Client: Near the end of my target, an N-acetyltransferase from Anaeromassilibacillus, sits a phenylalanine that my 78-residue minibinder is modelled to surround with both strand and helix residues.

The target sequence is: MPHILYCVKNHRIQRMQPEQLDACMDIWLHGNLQAHAFIPASYWRGAADSVREALPCSEIWVDLEGDTVRGFIGLQEDYIAGLFVAPAFRGKGVGGGLLVFSQKKHRALTLEVYEKNGRAVRFYQKHGFHLVEQHIDDATGETAYRMFWQKDSRIEAVNNIMFRLDK

The starting binder is: MKSLEFRIKNGILRFSNGKKYKYLIQALRDGDKISVVVYRYRKDAIEKLFNREKIKKAVFKNEEELEEFLRKLVKAEL

Consultant: That is the target's Phe163, on a strand that pairs with the binder's first strand. All the structures and binding effects we discuss are computed predictions, not measurements.

Client: Does R7Q strengthen how the binder holds onto the target?

Consultant: No, predicted binding stays roughly where it is. On the binder's first strand, Arg7 rests against target Met162. Glutamine keeps that contact and adds a hydrogen bond to target Asn160, while binder Leu49 loses a backbone hydrogen bond to target Gln76. The positive charge seems dispensable here. The starting design remains the current lead.

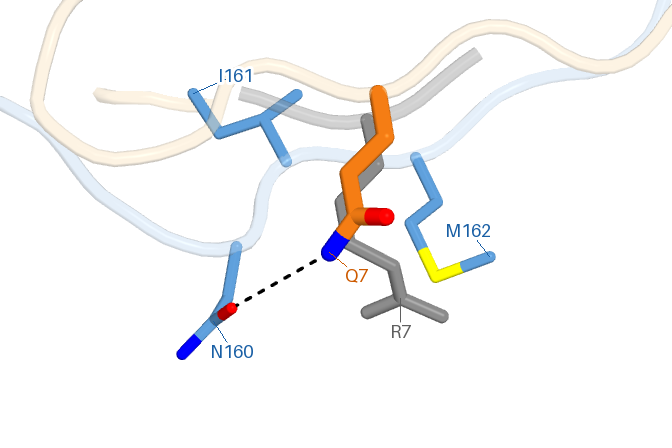
R7Q beside target Asn160, Ile161 and Met162, with the old side chain gray, the new one orange and target residues blue. In every panel, a dashed line is a polar contact in that particular model; the text goes by what most predictions agree on, which may be fewer bonds.

Client: I'm thinking about L28V with K54R. Worth it?

Consultant: Not for binding; no real change is expected. Valine on the binder's third strand touches target Phe148 as leucine does, and arginine on the fifth keeps lysine's salt bridge with target Glu77. Each replacement preserves the local chemistry, which may explain the tie. Neither is kept.

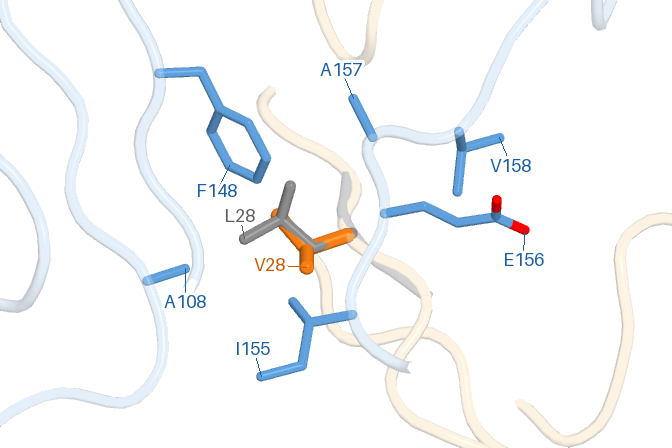
L28V with target Ala108, Phe148 and Ile155 through Val158.

Client: Briefly: N51E and binding?

Consultant: Essentially no predicted effect. The binder's loop residue Asn51 hydrogen-bonds to target Ser50, whereas glutamate only grazes it. Nearby, binder Ile46 and Glu47 lose contacts with target Tyr43, Ala47 and Val51, suggesting that this loop can shift at little cost. Asn51 stays.

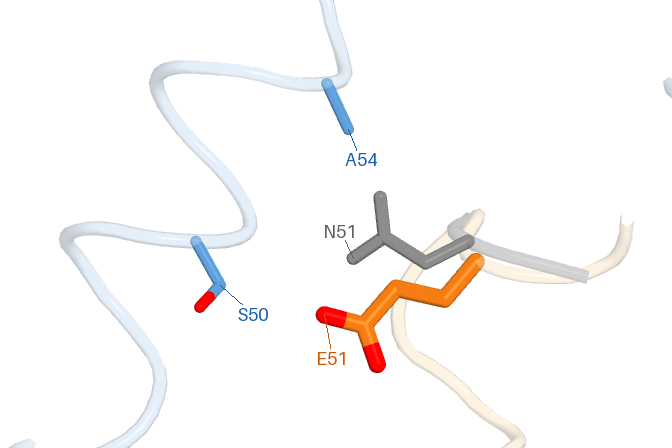
N51E near target Ser50 and Ala54.

Client: Do F6V and A27L make this binder stickier to the target?

Consultant: No, the mutant is predicted to be less sticky. Both strand positions keep their backbone pairing and side-chain contacts, position 6 with target Phe163 and position 27 with target Val158. However, binder Leu13 loses touch with Phe163, and binder Glu5 no longer lies against target Arg164. Valine may underfill the hydrophobic cluster, or leucine may crowd its site; the pair doesn't tell us which. Both are dropped.

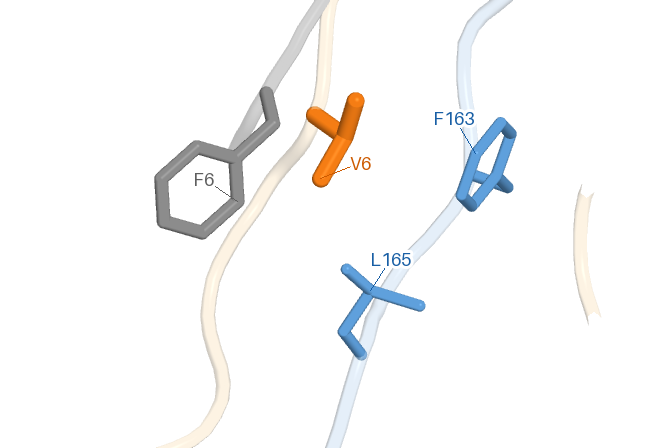
F6V beside target Phe163 and Leu165.

Client: Does I8V strengthen the binder's hold?

Consultant: Yes, it strengthens predicted binding. Like isoleucine, this first-strand valine sits against target Val158 and Ile161 and pairs with the backbone of Asn160 and Ile161. Elsewhere, binder Asn10 gains a hydrogen bond to target Asn159, while binder Arg14 loses one to target His135. A smaller side chain might let the strands settle better, but the contacts don't clearly explain the gain. This mutant becomes the current lead.

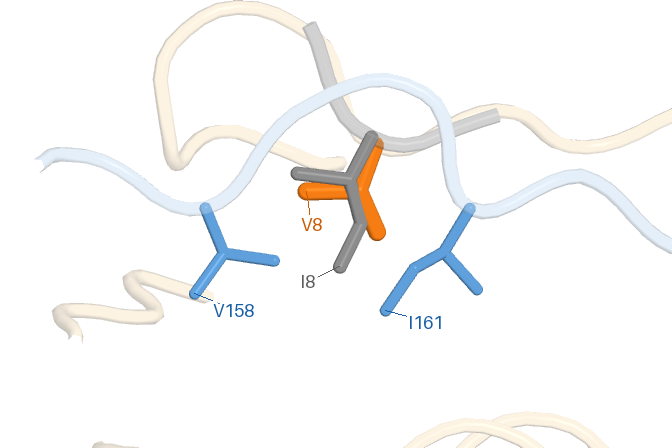
I8V with target Val158 and Ile161.

Client: Would L70E be worth making?

Consultant: Probably not; binding is predicted to fall sharply. Leu70, on the binder's helix, lies against target Phe163. With glutamate, the binder cannot be placed reliably on the target, so there are no new contacts to interpret. Burying a charge in this oily cluster is probably costly, and might also upset the binder's fold. Leu70 stays.

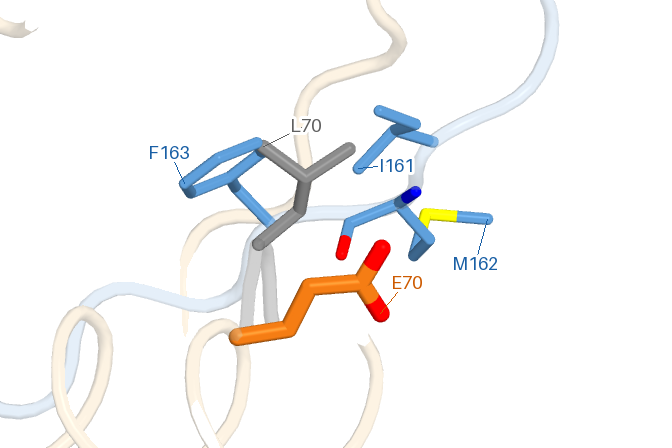
L70E with target Ile161, Met162 and Phe163.

Client: Briefly: L24M plus K48R, and binding?

Consultant: No appreciable effect is predicted. On the binder's third strand, either leucine or methionine leans on target Arg146. In the loop, Lys48's salt bridge with target Asp137 gives way to arginine resting on target Tyr43, possibly an even trade. The current lead is unchanged.

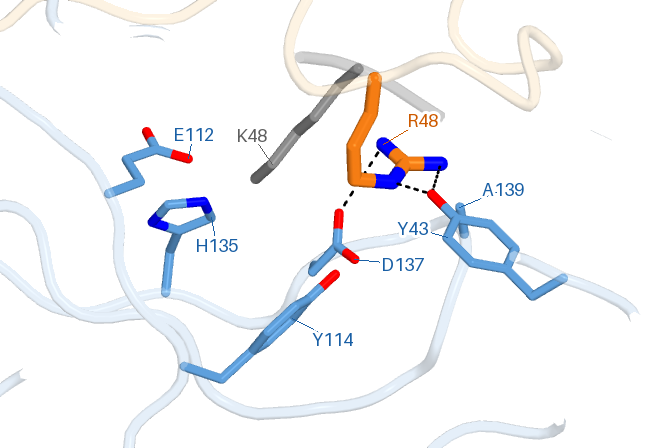
K48R among target Tyr43, Glu112, Tyr114 and Asp137.

Client: Do N10G and I46S make the binder stickier?

Consultant: Yes, stickier by prediction. Both are loop replacements. Gly10 gives up asparagine's side-chain contacts with target Val132 and Asn159, keeping its backbone hydrogen bond to Asn159. Ser46 only brushes the target, whereas Ile46 contacts its Tyr43 and Ala47. Meanwhile, binder Gly31 and Lys48 gain hydrogen bonds to the backbones of target Arg154 and Glu112, respectively. The loops may be reseating favorably, though neither replacement can take the credit alone. Both enter the current lead.

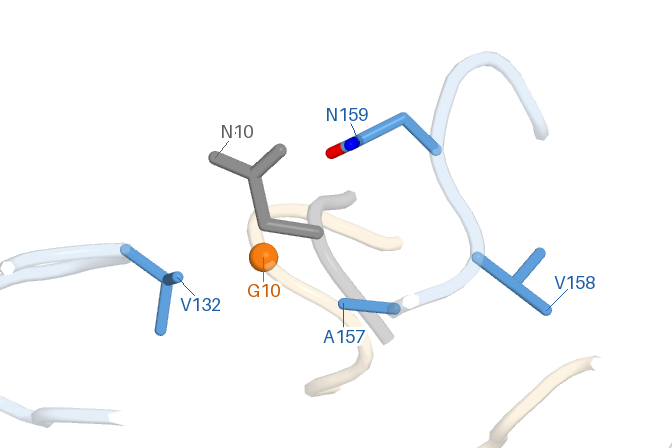
N10G near target Val132, Ala157, Val158 and Asn159.

Client: Does Q26D strengthen the hold on the target?

Consultant: Yes, computed binding is stronger. Gln26, on the binder's third strand, hydrogen-bonds to target Arg146, and aspartate turns that into a salt bridge. A negative charge plausibly suits a spot where binder Arg14 otherwise comes close to the similarly positive Arg146, and that close approach disappears. Binder Leu28 also gains contact with target Ala108 and Ile155. Asp26 is carried forward.

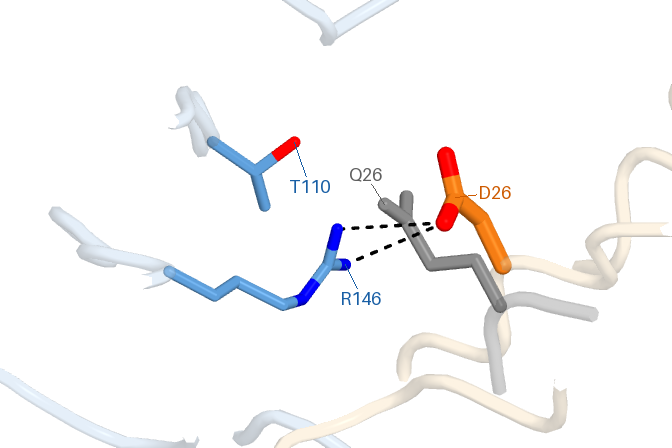
Q26D beside target Thr110 and Arg146.

Client: I'm considering G10A with K48I. Worth it?

Consultant: Probably not; binding is expected to drop. Alanine touches target Val132, but the backbone hydrogen bond that Gly10 now makes to target Arg146 is lost. Isoleucine keeps lysine's contact with target Tyr114, yet its side chain cannot hydrogen-bond to the backbone of target Glu112. Either loss could matter, and the current lead takes neither replacement.

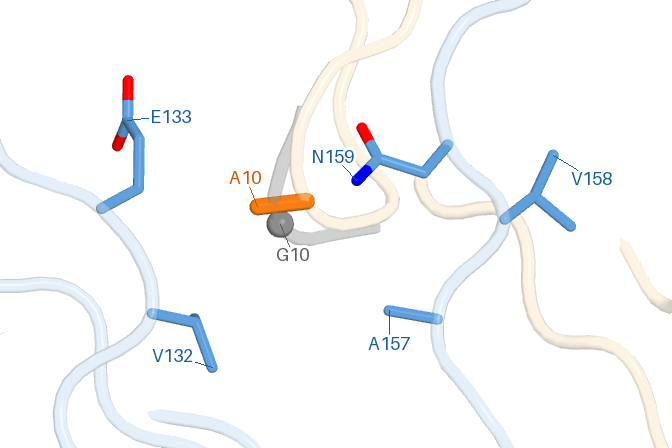
G10A with target Val132, Glu133 and Ala157 through Asn159.

Client: In short: G11F and binding?

Consultant: It severely impairs predicted binding. The binder's loop residue Gly11 pairs backbone to backbone with target Val158. Phenylalanine loses that bond and only skims target Arg146. Its neighbors suffer too: binder Val8, Gly10 and Ile12 lose contacts with target Val158, Asn159 and Glu133, respectively. The turn probably needs glycine's small size or unusual backbone freedom, and Gly11 stays.

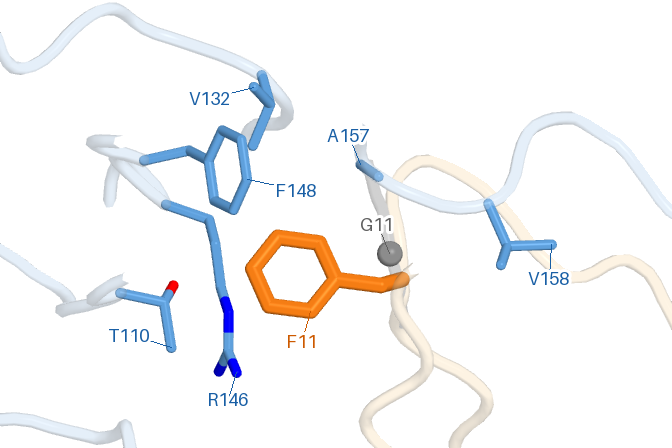
G11F among target Val132, Arg146, Phe148 and Val158.

Client: Do K2F and Y39I make it stickier?

Consultant: No, less sticky in the predictions. Lys2, on the binder's first strand, hardly reaches target Lys167, while Phe2 lies against it and pairs with its backbone. On the fourth strand, however, Tyr39 hydrogen-bonds to the backbone of target Gln76, and isoleucine, lacking a hydroxyl, finds no lasting contact. That loss may outweigh the new pairing, though the two effects aren't separated. Both replacements are left behind.

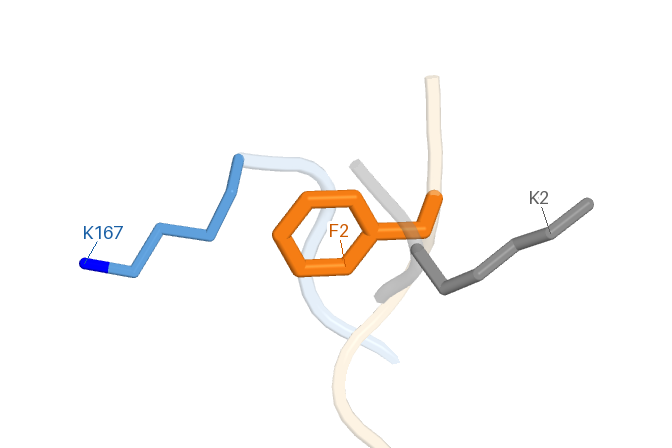
K2F next to target Lys167.

Client: Do S3T and K48M strengthen the binder's grip?

Consultant: Yes, a stronger grip is predicted. On the first strand, Ser3 makes only glancing contact, whereas threonine rests on target Arg164 and hydrogen-bonds to Asp166. Methionine gives up lysine's hydrogen bond but nestles among target Glu112, Val113, Tyr114, Asp137 and Ala144. Its flexible, uncharged chain seems to fit that recess, although either replacement could supply the gain. Both join the current lead.

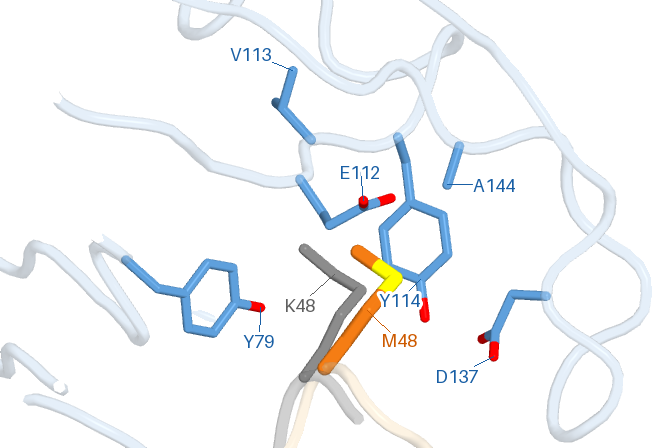
K48M among target Glu112, Val113, Tyr114, Asp137 and Ala144.

Client: What about E67K with R71K? Worthwhile?

Consultant: Not for binding, which is expected to stay about level. Both helix positions still flank target Phe163, with 67 also touching Ile161 and 71 touching Leu165, though Arg71's hydrogen bond to the target's Arg164 backbone goes. The hydrocarbon stems of these side chains may matter more than their charged tips. The current lead stands.

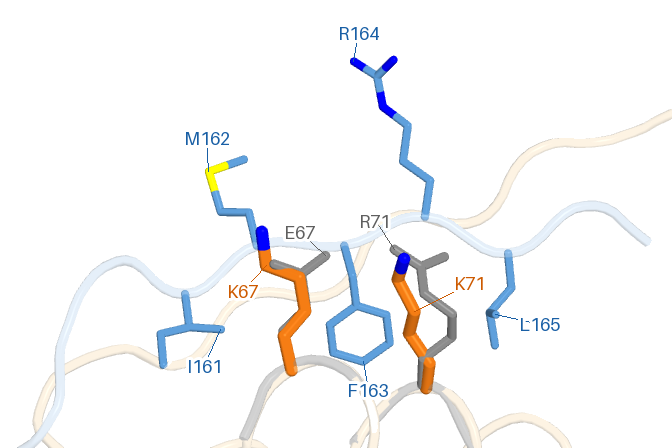
E67K and R71K alongside target Ile161 through Leu165.

Client: Briefly: G10V plus F50G, and binding?

Consultant: They greatly impair modelled binding. The binder's loop residue Phe50 sits against target Val51, Leu55, Ala81 and Phe84. Glycine vacates that hydrophobic pocket, offering just a backbone hydrogen bond to target Gln76. Val10 touches target Val132 but loses glycine's bonds to Arg146 and Asn159. An empty pocket and a disturbed turn are both plausible causes, in unknown shares. Neither replacement is kept.

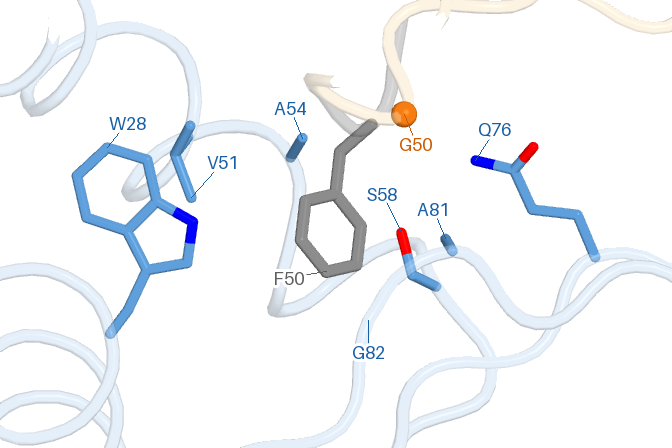
F50G with target Trp28, Val51, Gln76 and Ala81.

Client: Does M48I make the binder stickier?

Consultant: No, it is predicted to be less sticky. Isoleucine still touches target Glu112 and Tyr114 but misses Val113, Asp137 and Ala144, and binder Gly11 loses a backbone hydrogen bond to target Arg146. Since both side chains are hydrophobic, methionine's longer, unbranched shape is the likely advantage. Met48 stays.

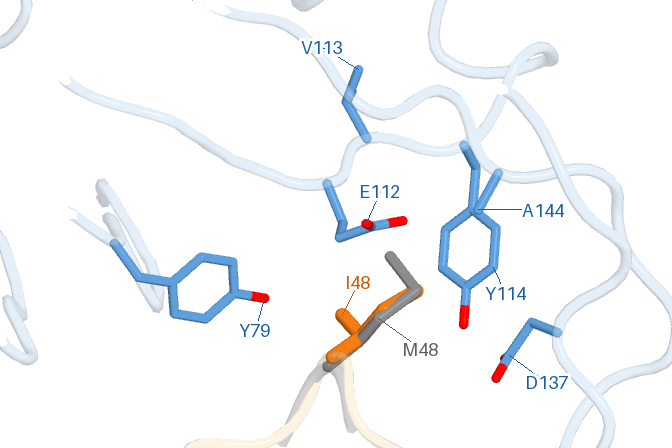
M48I among target Glu112, Val113, Tyr114, Asp137 and Ala144.

Client: Which design comes out best overall?

Consultant: The one carrying S3T, I8V, N10G, Q26D, I46S and K48M. It is predicted to bind far better than the starting design, and its interface is modelled with confidence.

Its sequence is: MKTLEFRVKGGILRFSNGKKYKYLIDALRDGDKISVVVYRYRKDASEMLFNREKIKKAVFKNEEELEEFLRKLVKAEL

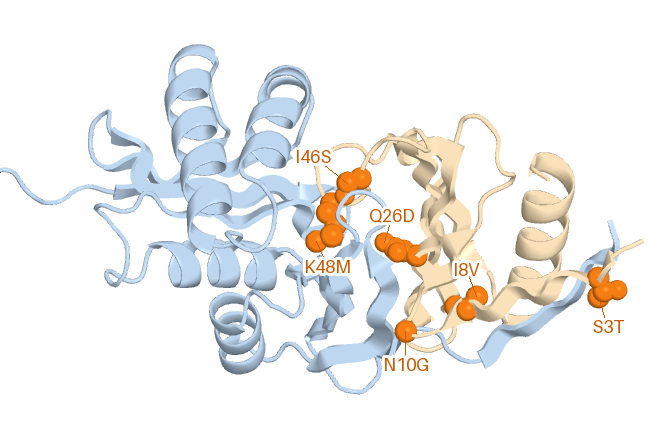
The whole final complex, with the target pale blue, the binder pale orange and side chains that differ from the start as orange spheres.

Client: So what does this target want from a binder?

Consultant: The predictions favor backbone pairing along the target's stretch from Glu156 to Lys167, with a hydrophobic cradle for Phe163 built from binder Phe6, Leu13, Leu70 and Val74. Valine is preferred to isoleucine at binder position 8. The following turn favors glycine at 11 and probably at 10, although position 10 only ever changes alongside another.

They also favor aspartate at binder position 26 facing target Arg146, and a long, flexible methionine at 48 beside target Tyr114. On the less certain evidence of paired replacements, they support an aromatic ring at 50 for the pocket around target Phe84, tyrosine at 39 for the Gln76 backbone, and keeping Thr3 and Ser46. Binder positions 7, 24, 28, 51, 54, 67 and 71 appear tolerant of the replacements discussed.

Above all, the predictions argue against a negative charge at 70, bulk in the glycine turn, and stripping away Phe50 while enlarging Gly10.